The target is a DUF4411 family protein from Archaeoglobaceae: MAVVYIIDSSSLIDLMDCNPIDIYPSVWKRLIDLHLEDRLYSHIEVYLEIESQDDELKKWAKEQKNKYPNLFRSYSTAQQKYLADILKNFEAFVKINGNTYKDADPWLVALALEIRKTPTIFGPNEPIIVTEEILKGNKVKIPYVSNHYGIKCLKIFDVFRHEGWRF

The starting binder is a nanobody, numbered sequentially along its chain: EVQLVESGGGLVQPGGSLRLSCAASDYDVSEGNNGWYRQAPGKGREFVAAILRFGTINYADSVKGRFTISRDNSKNTVYLQMNSLRAEDTAVYYCAARDLRLGPEDYWGQGTQVTVSS

Predicted complex (target, then binder):
């Protein structure tokens, strides 16, 4: 019923490239407005990918993480169980997530499955992963894996259209 | 400290109506997400209705068309108008709030009993 967006690093990077925050602060404020309605999250692994680059996106992400501790969701037991299932079905998609920077993609799918199973206090949720990756044949990327689990994907500007935003 | 106080519960016959109120203190209902849950004896808490910060409203399928959530920002109060009440609506009704500007916590009231009995 209620859509919950789960935003990937690729979409945040593209947004900063196309809509730098110093020029388009209202665009970035709209993302936080969605979070304030419990309708947008990301994952701590996305934060770690962003943090590895010393740029304006890192600065924004650090400020938002400090201000909104739940914006970049932490690991959970439910996510680990879903990750184990994803590993069984899509070994090449799931990398060993050690103490170094890793692809956040399996964790975004796991978080989406967690959110779908465990609604927010304001009703049942339909998770949508926000990523700039596209479904190309049988390439094992976020859209392919998400489709297997019945989870929709949108690009960042398709979220704007879906929400009816105009700037 | 955020406090939510429910009122308006009571005993009502099937087909009757009640209006629940949730008065908030140390929390601005216009700036947060607000909702109602209910819990029947021996069951888990069940989502009823929500009104989000920017006005989006959600209802559980079981109450759509019968219940209406609203808020009055001047009174800092959230309401649940319950019409066409049925025996299965019997429960303790809880007000809930979440304001991510204040922190990640969910806030709950003490509950108010609604009993629908023929």

All structures and binding outcomes here come from computed models, not measurements.

What do the binder substitutions L52G and R101E do to predicted affinity for the target? They raise it, and this variant becomes the parent for further substitutions. In CDR2, L52 lies against target E37 and F122, which glycine only grazes. Removing the side chain may let its neighbors settle closer, since binder T56 gains a hydrogen bond to target E37, and binder N58 gains one to the backbone of target F122. In CDR3, position 101 touches target L36 either way. This variant cannot separate the two effects.

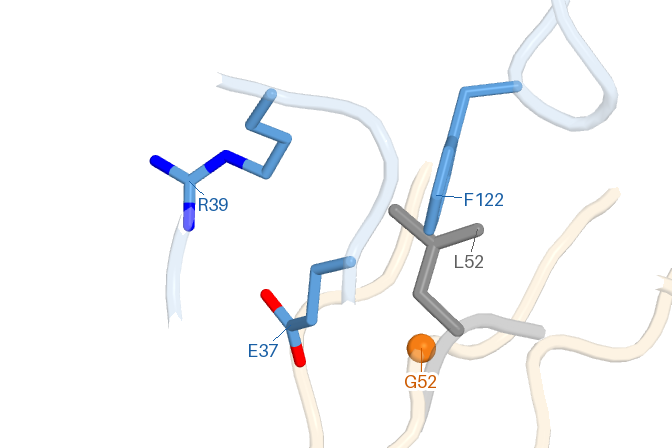
L52G is shown with target E37, R39 and F122, the old side chain in gray, the new in orange and the target's residues in blue. Only one of the repeated predictions is pictured each time, with dashes for its possible hydrogen bonds; a bond that most other predictions lack is treated as absent in the text.

Is the G35L variant expected to bind less or more avidly than the parent? Far less avidly, so glycine stays. G35, in CDR1, just brushes target I121, and with leucine there the binder cannot be placed reliably. A lack of room is a plausible cause.

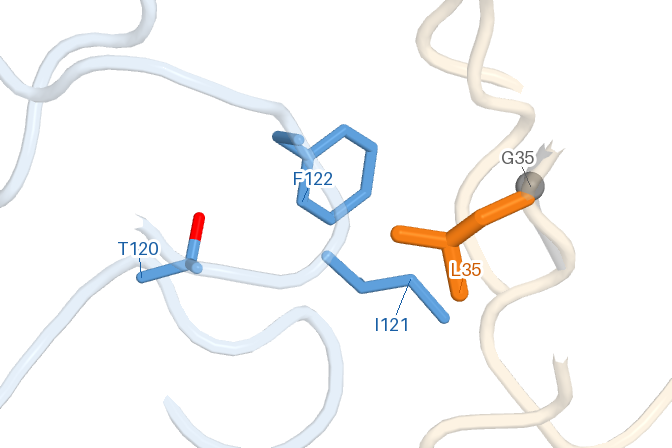
G35L is laid onto the parent's pose beside target T120, I121 and F122.

Would the L100Y variant be a stronger or a weaker candidate for binding? Weaker, the prediction suggests, and it is set aside. In CDR3, L100 rests against target H35, L36 and D38. Tyrosine forms hydrogen bonds to target D38 and Y41 but loses H35, while binder E101 loses target L36. The new polar contacts apparently do not repay the lost packing.

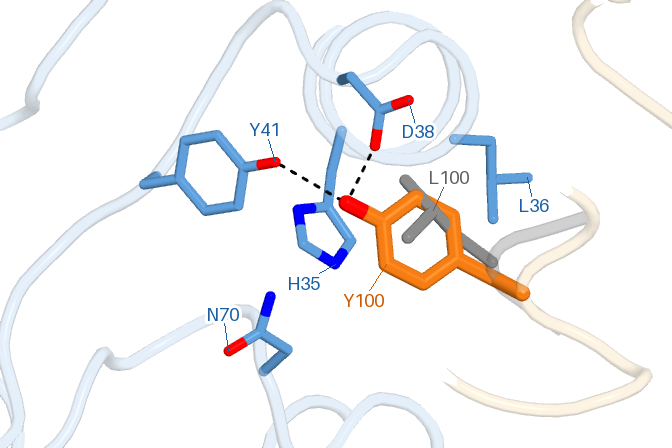
L100Y is shown with target H35, L36, D38 and Y41.

Can the N58D variant out-bind the parent? No, it roughly ties in the model, and the parent stands. Aspartate gives up the asparagine's hydrogen bond to the backbone of target F122 and only skims target M1 and F122. Binder Y37 switches its hydrogen bond from the backbone of target I121 to that of G123. The bond from position 58 thus seems dispensable.

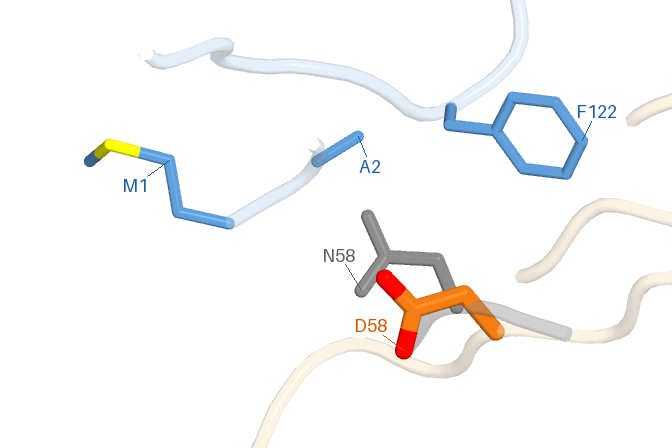
N58D appears beside target M1, A2 and F122.

What happens to predicted affinity with R98Y and P104I together? It drops sharply, and neither is kept. Binder R98 forms a salt bridge with target D38, whereas the uncharged tyrosine leans on target I121. Binder P104 hardly reaches target N70, and isoleucine finds no lasting partner. The lost charge pair is the likelier cause, though both CDR3 changes could contribute.

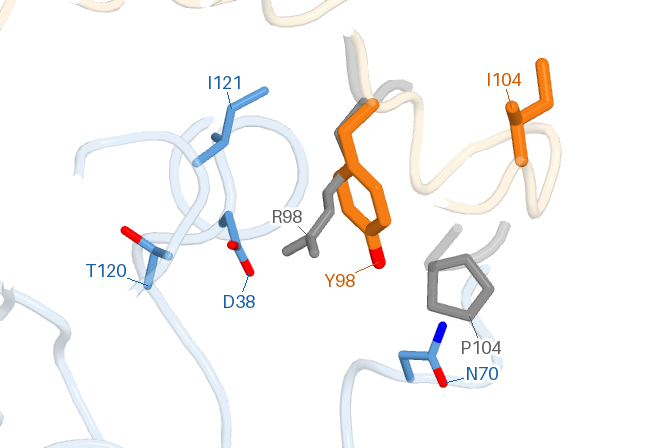
R98Y and P104I are shown with target D38, N70, T120 and I121.

Does a variant with A97P and R98S bind less or more avidly than the parent in the model? Far less avidly, so both are discarded. In the parent, A97 grazes target I121 and R98 pairs with target D38, but the variant has no dependable bound arrangement. Serine cannot supply the salt bridge, and proline may also distort the base of CDR3.

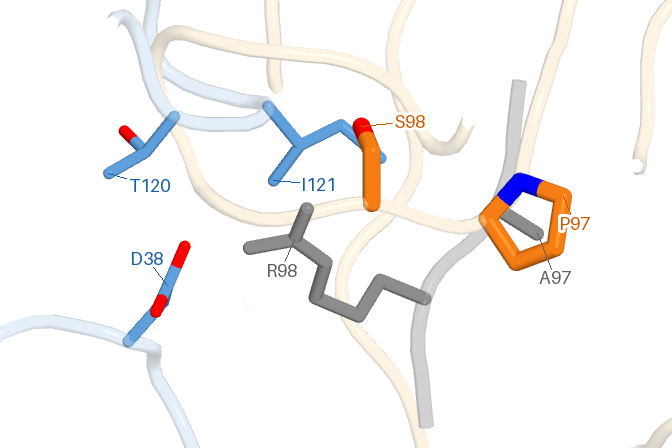
A97P and R98S are laid onto the parent's pose near target D38, T120 and I121.

Would E101M make a stronger or a weaker candidate? Neither: predicted binding is about equal, and E101 remains. Methionine keeps the contact with target L36 and adds target Y68, while the backbone of binder G55 gains a hydrogen bond to target E37. Trading a charge for a hydrophobic chain seems to matter little here.

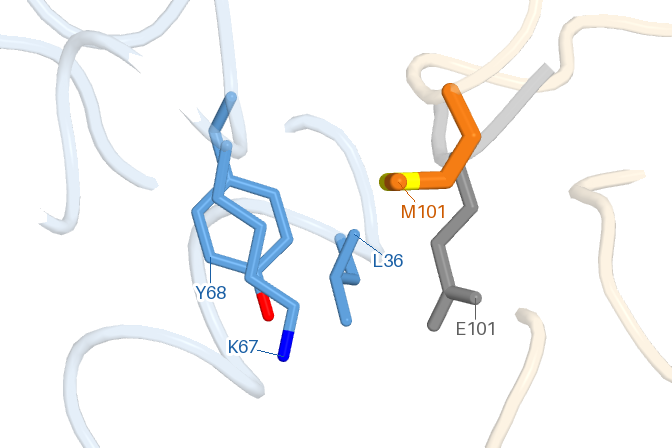
E101M appears with target L36, K67 and Y68.

Can a variant with G52T and N58F out-bind the parent? No, it is predicted to fall short, and the parent stays. T52 packs against target E37 and F122 and hydrogen-bonds to E37. F58 replaces the hydrogen bond to target F122 with packing against target A2 and F122. However, binder F54 loses its backbone hydrogen bond to target E37, so the added bulk may shift CDR2.

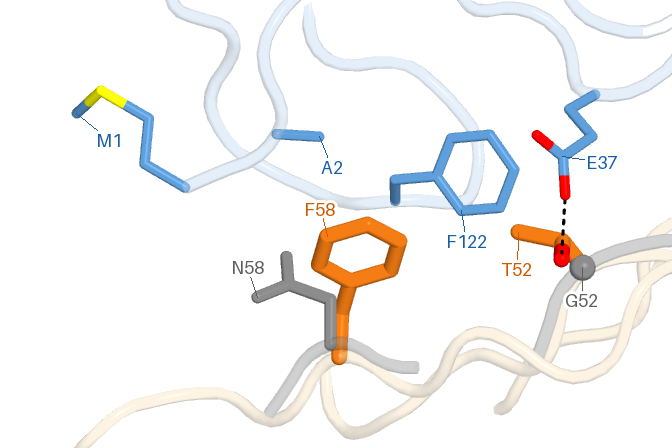
G52T and N58F are shown with target M1, A2, E37 and F122.

What does N58F alone do to predicted affinity? It raises it, giving a new parent. The ring lies against target A2, R39 and F122, and this broad contact appears to be worth more than the asparagine's hydrogen bond. Since the previous variant differs only by having T52, its setback points to the threonine.

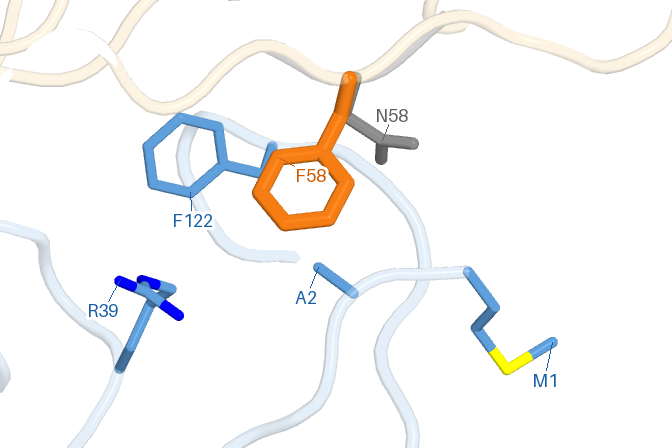
N58F appears among target M1, A2, R39 and F122.

Should the G52L variant be expected to bind less or more avidly than the parent? Less avidly, so glycine is retained. The restored leucine touches target E37, R39 and F122, but binder T56 and the backbone of binder R53 both lose hydrogen bonds to target E37. As with threonine, a side chain here seems to make its own contacts at the loop's expense.

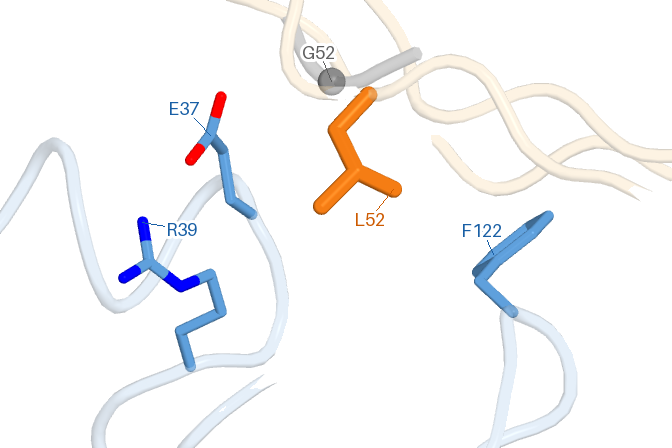
G52L is shown beside target E37, R39 and F122.

Would the A97V variant be a stronger or a weaker candidate? Stronger, by the prediction, and it becomes the parent. Alanine scarcely touches target I121, and valine has no consistent target contact, although binder L100 regains target H35. The contacts do not readily explain the gain; valine might steady the base of CDR3.

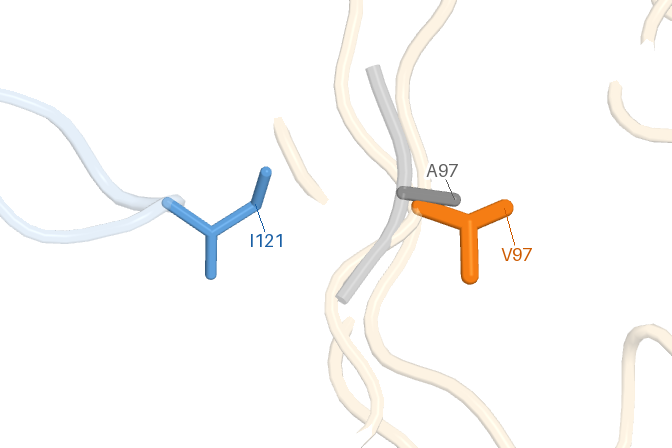
A97V appears with target I121.

Can the T56F variant out-bind the parent? Yes, in the model it can, and it is carried forward. Threonine hydrogen-bonds to target E37 and R39 and packs against R39. Phenylalanine bonds to E37 through its backbone and lies against both R39 and target F122. Binder G55 adds a backbone hydrogen bond to target E37, and binder F47 gains target I121. The ring seems to add nonpolar contact while the loop backbone satisfies the glutamate.

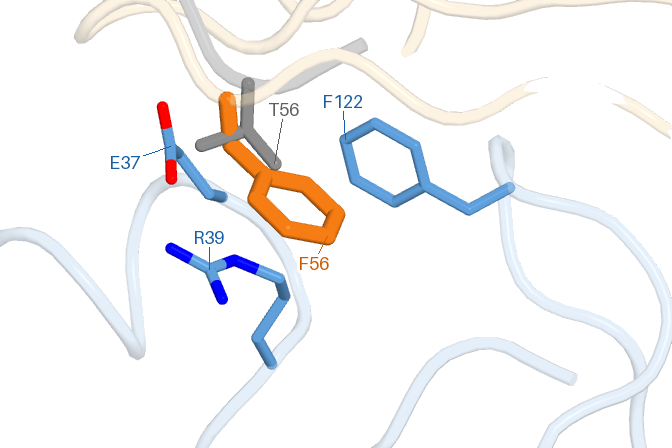
T56F is shown with target E37, R39 and F122.

What do N33Q and G52R do to predicted affinity? They reduce it greatly, and both are dropped. Binder N33, in CDR1, hydrogen-bonds to the backbone of target L36 and rests on target E37, which binder G52 only brushes. The variant yields no trustworthy placement. Crowding by arginine would fit the other results at position 52, but the longer glutamine may also misplace its amide.

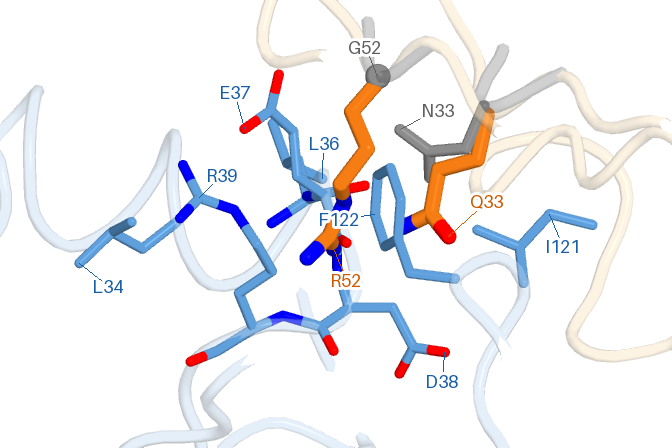
N33Q and G52R are laid onto the parent's pose near target L36, E37, D38, R39 and F122.

Is R98S alone predicted to make binding less or more avid? Far less avid, so arginine stays. R98 forms the salt bridge with target D38 and lies along target T120 and I121, while with serine no convincing complex emerges. This isolates the arginine's importance, which probably comes from both its charge and its reach.

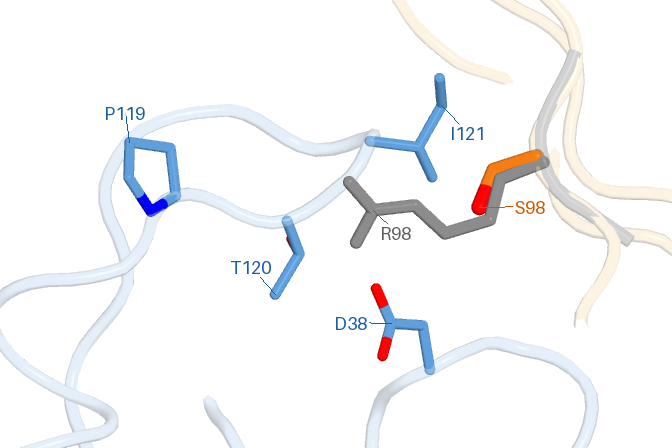
R98S is laid onto the parent's pose beside target D38, P119, T120 and I121.

Would E101Y give a stronger or a weaker candidate? Neither: its computed binding seems equivalent, and the parent is kept. Glutamate touches target L36, whereas tyrosine spreads over target H35, L36, Y68, P69 and N70, hydrogen-bonding to H35 and the N70 backbone. As with methionine, the extra contact brings no clear benefit, for reasons the contacts do not reveal.

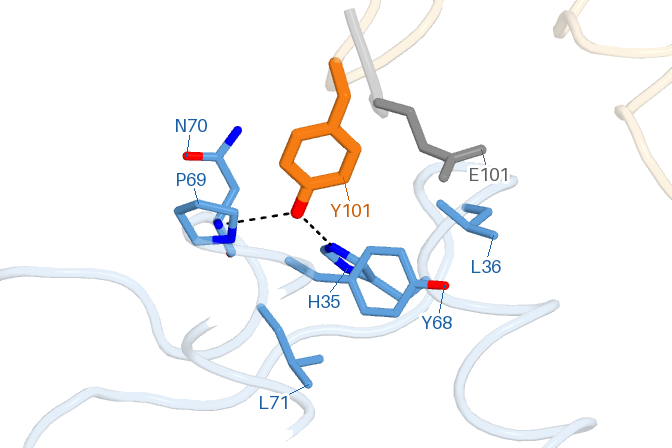
E101Y appears with target H35, L36, Y68, P69 and N70.

The best design overall carries L52G, T56F, N58F, A97V and R101E, and is predicted to bind far better than the starting nanobody: EVQLVESGGGLVQPGGSLRLSCAASDYDVSEGNNGWYRQAPGKGREFVAAIGRFGFIFYADSVKGRFTISRDNSKNTVYLQMNSLRAEDTAVYYCAVRDLELGPEDYWGQGTQVTVSS

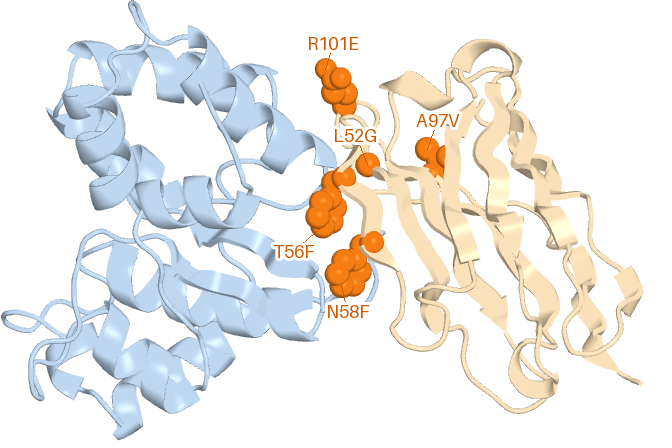
The whole final complex is shown with the target in pale blue, the binder in pale orange and the side chains that differ from the start as orange spheres.

Against this target, the predictions favor a binder that holds two stretches, target H35 to R39 and the loop from T120 to G123. Binder R98 supplies a long, positive side chain for target D38, while the CDR2 backbone from R53 to F56 hydrogen-bonds to target E37, apparently helped by glycine at 52. Aromatic rings at binder 56 and 58 join framework F47 around target F122. Binder N33 and Y37 bond to the target's backbone, though neither is tested alone. In CDR3, leucine is preferred to tyrosine at 100 and valine to alanine at 97, while 101 accepts glutamate, methionine or tyrosine about equally. The predictions argue against replacing binder R98, adding a side chain at 52, putting leucine at 35, or assuming that more contacts mean tighter binding.